Mutating a nanobody against a DUF6438 domain-containing protein

An asparagine stands out beside the leucine and isoleucine of a helix near the target's C terminus, a polar amide next to greasy side chains. The target is a DUF6438 domain-containing protein from Flavobacteriaceae, and our binder is a nanobody of 121 residues. Every complex here is a computed model, and every binding outcome is a prediction rather than a measurement.

The target sequence is: MSKKEDLKNTRDAILSLSRGKSLNGSPVFDLWIYRNGQITYNGIENVEKIGIHNTYIPLDIVKKINDFVSNISPLETGDTKGRDNPLTILKYNNRKIVFQSSKAKGNLQELNALLENIANSI

The starting nanobody is: QVQLVESGGGLVQPGGSLRLSCAASGFTFSSHGMYWVRQPPGKGLEWVSGIANTGSLKIYADSVEGRFTIIRDNDKKMVYLQMTSLKTEDTAVYYCAKGFFILNLDRSQYEGQGTQVTVSS

The two are predicted to dock like this:
């Protein structure tokens, strides 16, 4: 799939997560999740699988992701303070939340944990 | 090499309870999520429930939510599936697996023998 086609397909994602570099050397990756259960993973650094990987997750998990997303407060802005853990960019429904993964609370924390487990399963 | 041994299945009446066990070896158990799938008679594999490496996140298929509980013991390298309010539709061979999710539902990817649960009046 061409780079331009990859970018077009990722716009159809219901959610994306990007995990940046951190002082603790945590995995650096991008993850896109689609309504039909397809996921696209891009392993960048400190990961077992480098590059683009595509797989599917059960639709029950997609439903759970949607439930968590729908319960994130419209006032949620994320907590970016600190340098020990990776900075995370979460995008859904034309909304962007930037946070340090260790600072997430409530529904944001649960969603972050779920997405980490999906990424580690690839 | 990864080894997963399922046990605890049996014959039970509708409404009954069973607890399935999964003994894990050959990998760093506390670093991985674990999950259960089942294969009903004449059907493909269905994902049932998953649990994160720390146990802090548990997710269930809609068909079992509220009736099944997934549990892990990292010291003993065990995963359990506590089943209550069992229905005839829960009749299946149950397998545990390393990871949190799969969608490749090929039975050959599950190397344990599985454990048979039969719910019949």
């Amino acid at each position: 799939m061409s780079k331009k086609e990859d970018l077009k397909n990722t716009r159809d994602a219901i959610l994306s997560l990007s995990r940046g570099k951190s002082l603790n050397g945590s995995p650096v990756f991008d993850l896109w999740i689609y309504r039909n259960g397809q996921i696209t993973y891009n392993g960048i650094e400190n990961v077992e699988k480098i590059g683009i990987h595509n797989t599917y997750i059960p639709l029950d998990i997609v439903k759970k992701i949607n439930d968590f997303v729908s319960n994130i407060s419209p006032l949620e802005t994320g907590d970016t303070k600190g340098r020990d853990n990776p900075l995370t960019i979460l995008k859904y429904n034309n909304r962007k939340i930037v946070f340090q993964s260790s600072k997430a609370k409530g529904n944001l924390q649960e969603l972050n944990a779920l997405l980490e487990n999906i990424a580690n399963s690839i | 090499q990864v080894q997963l041994v399922e046990s605890g299945g049996g014959l039970v009446q509708p409404g009954g309870s069973l607890r399935l066990s999964c003994a894990a070896s050959g990998f760093t158990f506390s670093s991985h999520g674990m999950y259960w799938v089942r294969q009903p008679p004449g059907k493909g594999l269905e994902w049932v429930s998953g649990i994160a490496n720390t146990g802090s996140l548990k997710i269930y298929a809609d068909s079992v939510e509220g009736r099944f509980t997934i549990i892990r013991d990292n010291d003993k390298k065990m995963v359990y599936l506590q089943m209550t309010s069992l229905k005839t539709e829960d009749t299946a061979v149950y397998y545990c697996a390393k990871g949190f999710f799969i969608l490749n539902l090929d039975r050959s990817q599950y190397e344990g023998q599985g454990t048979q649960v039969t719910v019949s009046s």

Residues are numbered sequentially along each chain, without an antibody scheme. The asparagine is target Asn117, on a helix with Leu114, Ile118, Asn120 and Ser121. Another target helix carries Asp60, Ile61, Lys64 and Phe68, and is preceded by a strand with Thr55 and Tyr56 and a loop with Ile57 and Pro58.

At the start, binder Trp47, Leu57 and Ile59 together cover target Pro58, Ile61, Lys64 and Leu114, while Phe100 and Phe101 reach in from CDR3, the nanobody's third binding loop. Each design adds a mutation to the parent sequence, meaning the best one so far.

Does p.Phe100Leu sacrifice binding strength?

Result: Yes, predicted strength is sacrificed. Binder Phe100 lies against target Leu114 and Asn117, and its backbone hydrogen-bonds to Ser121. With the smaller leucine, the nanobody cannot be placed reliably on the target, so we have no new contacts to interpret. Phenylalanine stays.

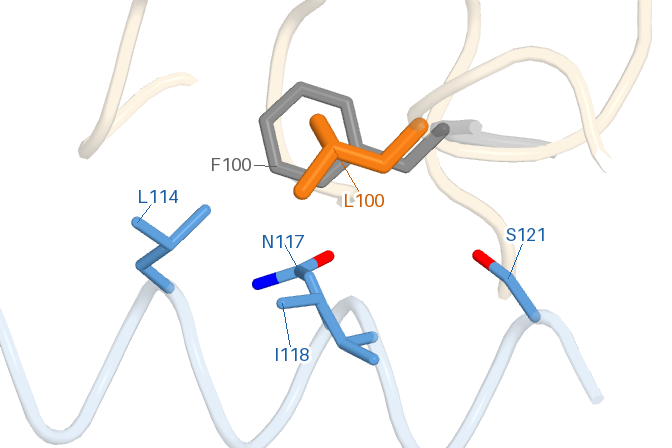
The p.Phe100Leu mutation, with the old side chain gray, the new one orange, and target Leu114, Asn117, Ile118 and Ser121 blue. In every panel, a dashed line is a polar contact in that particular model; the discussion ignores those that don't recur across predictions.

How should p.Ile102Leu be ranked against the parent sequence?

Result: About level with it in predicted binding. Either side chain at this CDR3 position only grazes target Tyr56 and Pro58. Moving a branch on so lightly engaged a residue probably changes little, and the mutation is not kept.

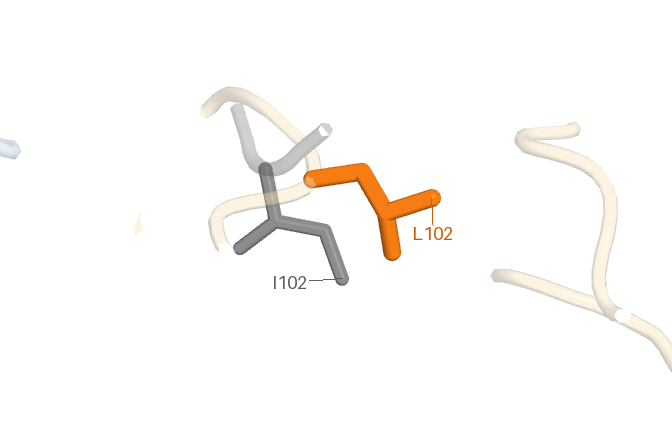
The p.Ile102Leu mutation, with no target residue near enough to draw.

Which better describes p.Ala52Val, a stronger binder than the parent sequence or a weaker one?

Result: A stronger binder, by prediction. In CDR2, alanine scarcely reaches target Asn117, whereas valine, with two more methyl groups, rests against it. Hydrogen bonds also appear from binder Asn53 to target Asn117 and from the backbone of binder Ser31 to target Asn120, although binder Phe101 loses target Ile61 and Ile118. Filling a small gap may seat the neighbouring polar groups better. Val52 is carried forward.

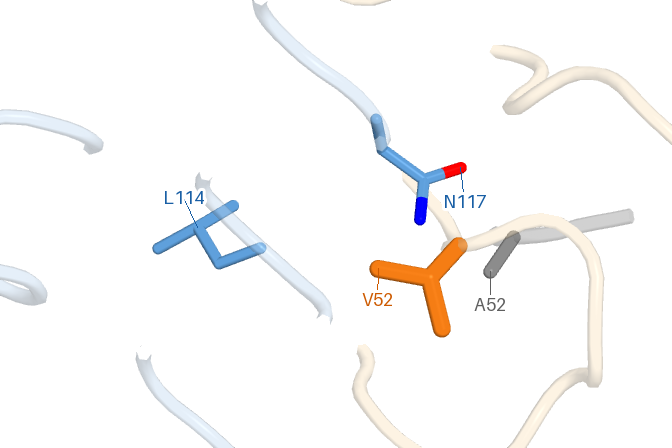
The p.Ala52Val mutation beside target Leu114 and Asn117.

What's the verdict on p.Val52Ser?

Result: Unfavourable, with weaker modelled binding. Serine, like alanine, hardly meets target Asn117, and binder Ser31 and Asn53 lose their hydrogen bonds to that helix. New packing by binder Leu57 and Phe101 does not appear to compensate. Both small residues trail valine, which suggests that nonpolar bulk matters here, even against a polar partner.

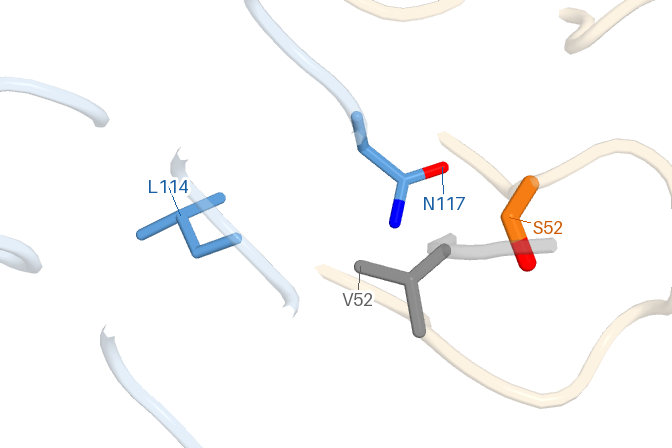
The p.Val52Ser mutation beside target Leu114 and Asn117.

Does p.Leu105Glu sacrifice binding strength?

Result: No, predicted strength improves. Neither leucine nor glutamate at this CDR3 position holds a lasting contact with the target in these models, so the contacts do not explain the gain. A negative charge might suit nearby target lysines, but that is conjecture. Glu105 joins Val52 in the parent sequence.

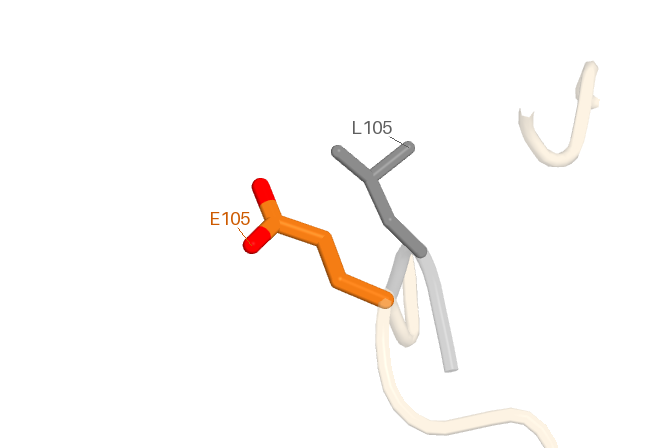
The p.Leu105Glu mutation, with no target residue within drawing range.

Where should p.Phe100Thr rank against the parent sequence?

Result: Far below it in computed binding. Threonine keeps the backbone hydrogen bond to target Ser121 but loses the ring's contact with Leu114. A short, partly polar side chain probably covers this hydrophobic part of the helix poorly. The mutation is dropped.

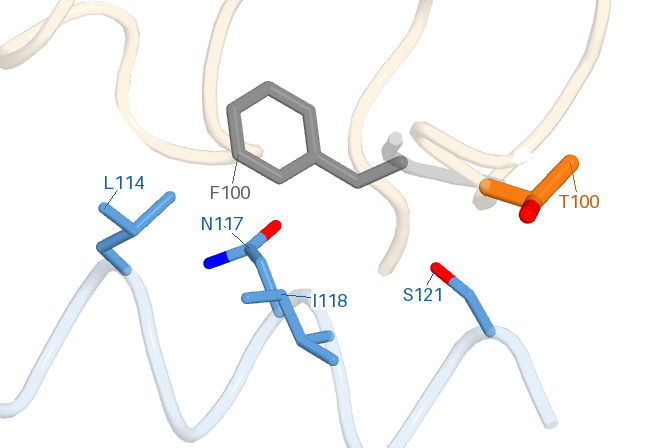
The p.Phe100Thr mutation with target Leu114, Asn117, Ile118 and Ser121.

Is p.Phe101Arg a stronger binder than the parent sequence, or a weaker one?

Result: Neither; it is predicted to bind about equally. Phenylalanine's contacts with target Ile57 and Ile118 go. Arginine instead lies along target Thr55 and hydrogen-bonds to the Ser121 backbone, though its charge comes close to the similarly positive Lys49. Binder Ile102 also gains packing with target Tyr56 and Ile57, and a backbone-to-backbone hydrogen bond with Tyr56. Gains and losses seem to cancel, and Phe101 stays.

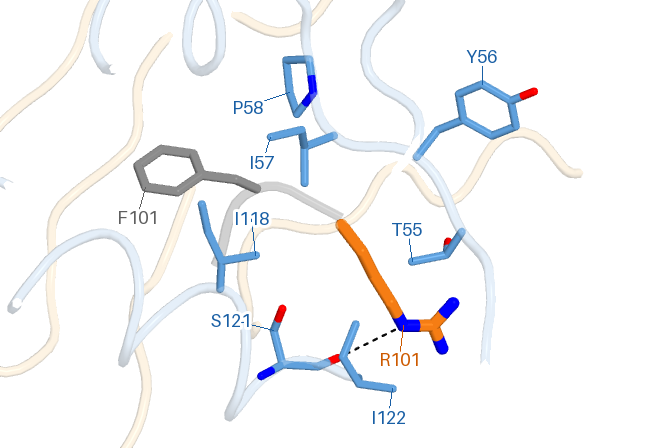
The p.Phe101Arg mutation among target residues including Thr55, Tyr56, Ile57, Ile118 and Ser121.

What's the verdict on p.Gly33Asp?

Result: Unfavourable, with much weaker predicted binding. Binder Gly33, in CDR1, just brushes target Asn117, and the aspartate variant yields no dependable bound arrangement. A side chain may crowd the helix here, and a charge would be costly to bury, but we cannot check either idea against contacts.

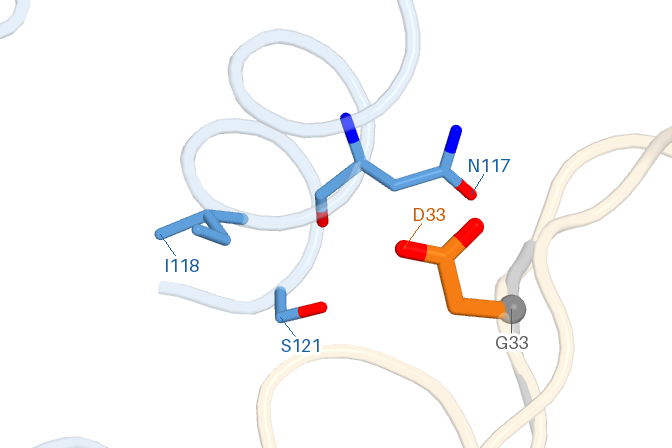
The p.Gly33Asp variant laid onto the earlier design's pose, with target Asn117, Ile118 and Ser121.

Does p.Phe100Tyr give up binding strength?

Result: Yes, modelled strength falls. Tyrosine preserves the backbone hydrogen bond to target Ser121, but meets Ile61 and Asn117 in place of Leu114, and binder Phe101 loses target Ile57. The only chemical addition is a hydroxyl, which may push the ring into a less suitable position. The parent sequence stands.

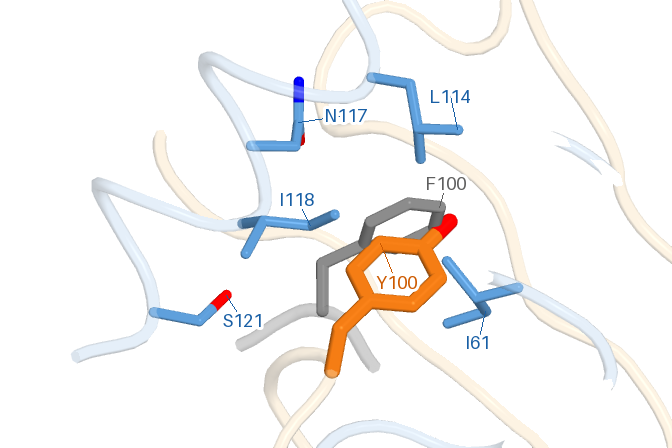
The p.Phe100Tyr mutation with target Ile61, Leu114, Asn117, Ile118 and Ser121.

How should p.Phe100Leu be ranked against the present parent sequence, which carries Val52 and Glu105?

Result: Above it in predicted binding. Leucine settles against target Asn117, whereas phenylalanine leans on Leu114, and the backbone hydrogen bond to Ser121 survives. Recall that this very mutation ranks worse in the starting nanobody. Perhaps the changed surroundings of target Asn117 now suit a smaller nonpolar residue, though no design separates the influence of binder Val52 from that of Glu105 in this reversal. Leu100 is carried forward.

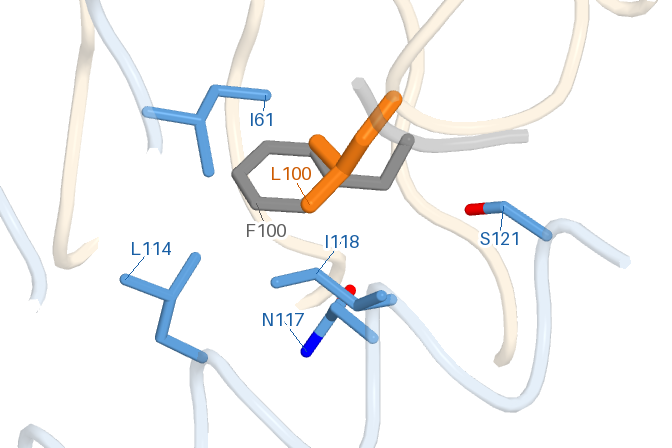
The p.Phe100Leu mutation with target Ile61, Leu114, Asn117, Ile118 and Ser121.

Which better describes p.Gly33Leu, stronger than the parent sequence or weaker?

Result: Weaker, by prediction. In the parent sequence, the glycine backbone now hydrogen-bonds to target Asn117. Leucine bonds to Ser121 instead and presses against Asn117, Ile118 and Ser121, while binder His32 and Tyr35 gain contacts too. However, binder Ser31 loses its bond to target Asn120, and binder Leu57 and Ile59 lose target Lys64 and Ile61, respectively. Taken with the aspartate design, this suggests that added bulk disturbs how the nanobody sits.

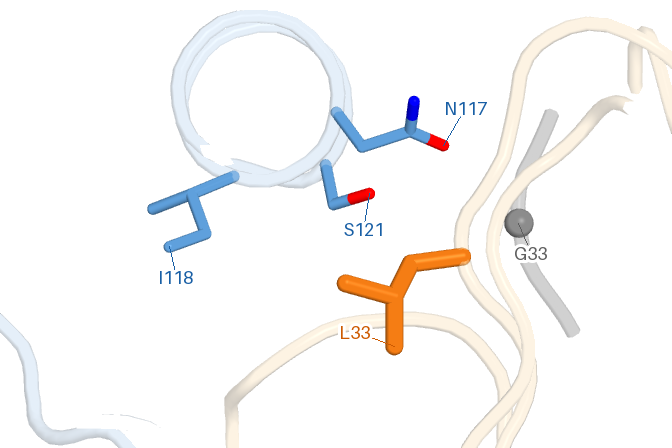
The p.Gly33Leu mutation beside target Asn117, Ile118 and Ser121.

What's the verdict on p.Phe101His?

Result: Unfavourable, with a large drop in expected binding. Binder Phe101 now nestles among target Ile57, Pro58, Ile118, Ser121 and Ile122. Histidine offers only a hydrogen bond to the Ser121 backbone. The nanobody shifts, gaining salt bridges to target Lys63 and Lys64 but parting binder Leu100 from target Asn117. The polar ring probably suits this greasy patch poorly and lacks arginine's reach to find other packing.

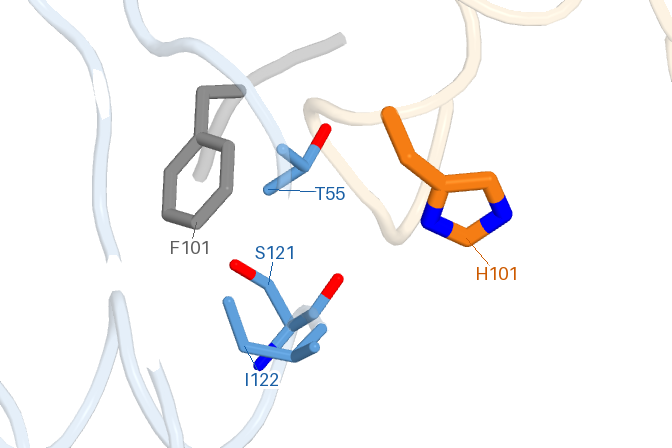
The p.Phe101His mutation, with the old binder laid onto the new pose, near target Thr55, Ser121 and Ile122.

Does p.Leu103Tyr sacrifice binding strength?

Result: No, predicted strength is roughly preserved. Leucine at this CDR3 position touches target Thr55. Tyrosine also reaches Lys49, His53 and Ile122 and hydrogen-bonds to His53, while binder Phe101 picks up target Ile39. The contacts do not explain why this broader footprint brings no clear benefit. Leu103 stays.

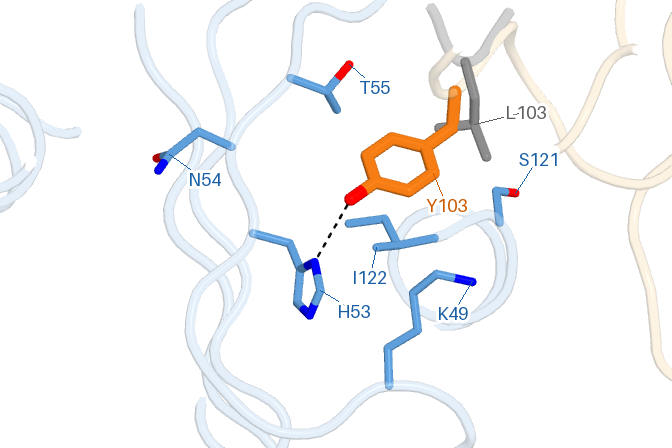
The p.Leu103Tyr mutation among target residues including Lys49, His53, Thr55 and Ile122.

Where does p.Gly99Ala rank against the parent sequence?

Result: Below it in modelled binding. Both residues, near the start of CDR3, only skim target Ser121, so the visible changes lie elsewhere. Binder Ile59 loses target Asp60 and Ile61, binder Leu57 trades target Lys64 for Glu110, and binder Trp47 and Asn53 gain some packing. Glycine may permit a loop shape that even a methyl group disturbs.

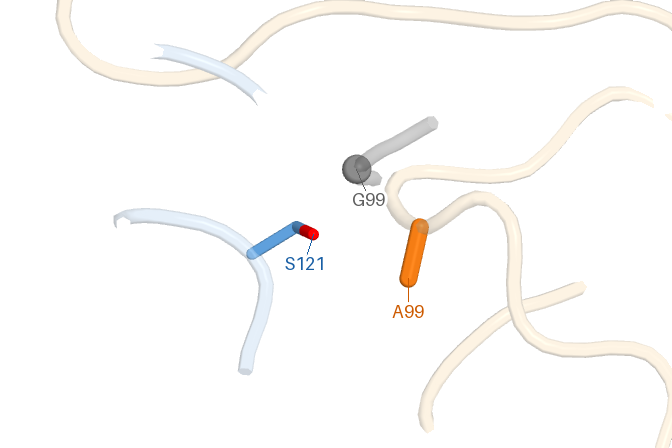
The p.Gly99Ala mutation beside target Ser121.

Does p.Phe101Pro make a stronger binder than the parent sequence, or a weaker one?

Result: A far weaker one, as computed. Proline makes only glancing contact with target Tyr56, Ile57 and Pro58, and loses phenylalanine's hold on Ile118, Ser121 and Ile122. Binder Leu103 moves onto target Ile57 and Pro58 without rescuing the design. Proline is probably too short to span the patch, and it also constrains the backbone.

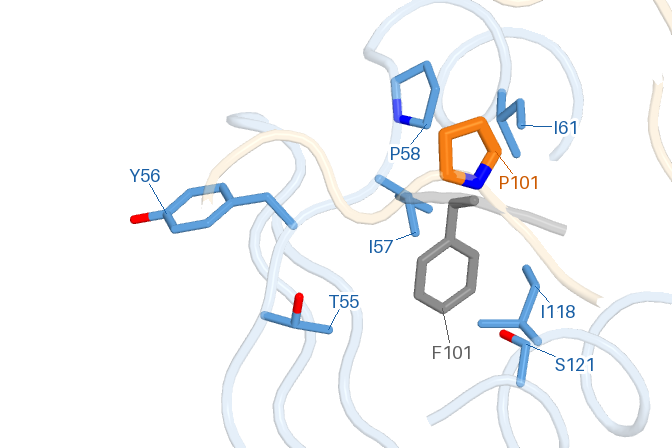
The p.Phe101Pro mutation among target residues including Tyr56, Ile57, Pro58 and Ile118.

What's the verdict on p.Leu57Trp?

Result: Unfavourable, with far weaker predicted binding. Binder Leu57, in CDR2, fits against target Lys64, Phe68 and Leu114, bridging the two helices. Tryptophan keeps Phe68 and Leu114, while target Lys64 turns to polar contacts with binder Tyr60, Asp62 and Glu65. Binder Trp47 loses target Pro58 and Asp60, and binder Ile59 also loses Asp60. The bulky indole may lever its neighbours away, at a cost that the new salt bridges cannot repay.

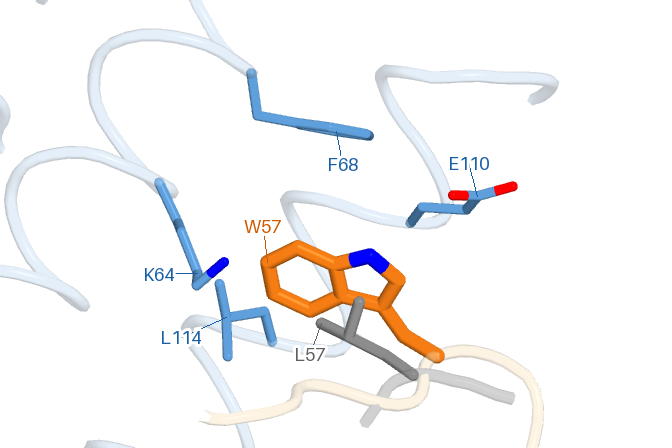
The p.Leu57Trp mutation with target Lys64, Phe68, Glu110 and Leu114.

Does p.Asn53Lys cost binding strength?

Result: Yes, expected strength declines. The backbone hydrogen bond to target Asn117 remains, but the side-chain bond disappears. Asparagine's short amide can both donate and accept hydrogen bonds, which probably makes it a better partner for another amide than the long, charged lysine. Asn53 stays.

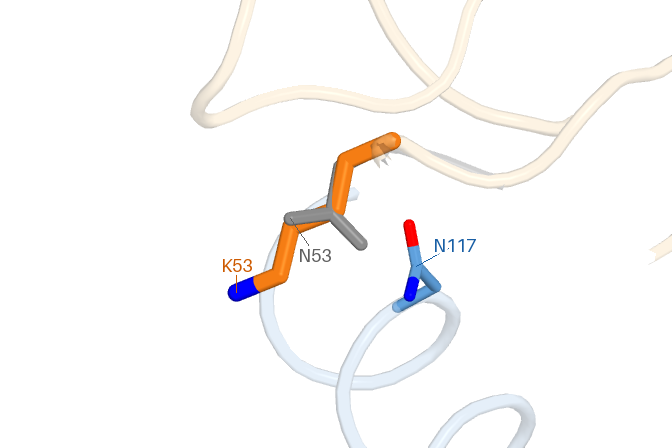
The p.Asn53Lys mutation beside target Asn117.

The best design overall carries p.Ala52Val, p.Phe100Leu and p.Leu105Glu. It is predicted to bind far better than the starting nanobody, and its interface is modelled with confidence.

Its sequence is: QVQLVESGGGLVQPGGSLRLSCAASGFTFSSHGMYWVRQPPGKGLEWVSGIVNTGSLKIYADSVEGRFTIIRDNDKKMVYLQMTSLKTEDTAVYYCAKGLFILNEDRSQYEGQGTQVTVSS

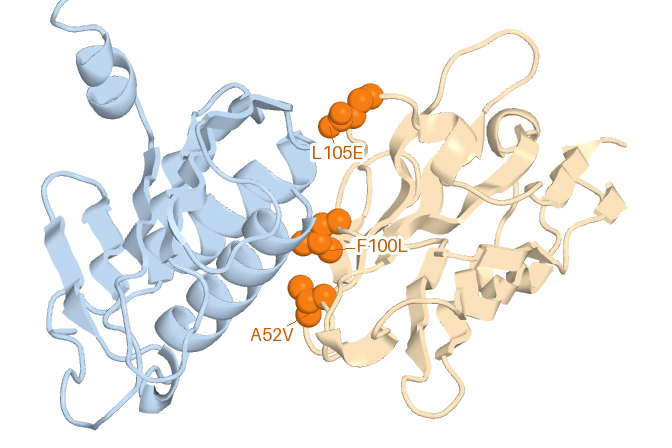
The whole final complex, with the target pale blue, the binder pale orange, and side chains that differ from the start as orange spheres.

So what does this target want from a binder? The predictions favour a close fit around target Asn117: a compact, branched hydrophobe at binder position 52, an amide at 53, and glycine at 33, with the backbones of binder Ser31 and Leu100 bonding to target Asn120 and Ser121. Binder position 100 does best with a wholly nonpolar side chain, and leucine beats phenylalanine only in the background carrying Val52 and Glu105.

They also favour phenylalanine at binder position 101, spanning target Ile57, Pro58, Ile118 and Ile122, although arginine draws level in an earlier background through different contacts. Binder Trp47, Leu57 and Ile59 cover the target from Pro58 to Phe68. Glutamate is preferred to leucine at binder position 105, where it forms a salt bridge with target Lys49 in the final model, and positions 102 and 103 tolerate the changes tried.

On the binder, the predictions argue against replacing Gly33 or Gly99, shrinking Val52, or placing lysine at 53, tryptophan at 57, threonine or tyrosine at 100, or histidine or proline at 101. In these models, new contacts often fail to make up for disturbing the packing and hydrogen bonds already in place.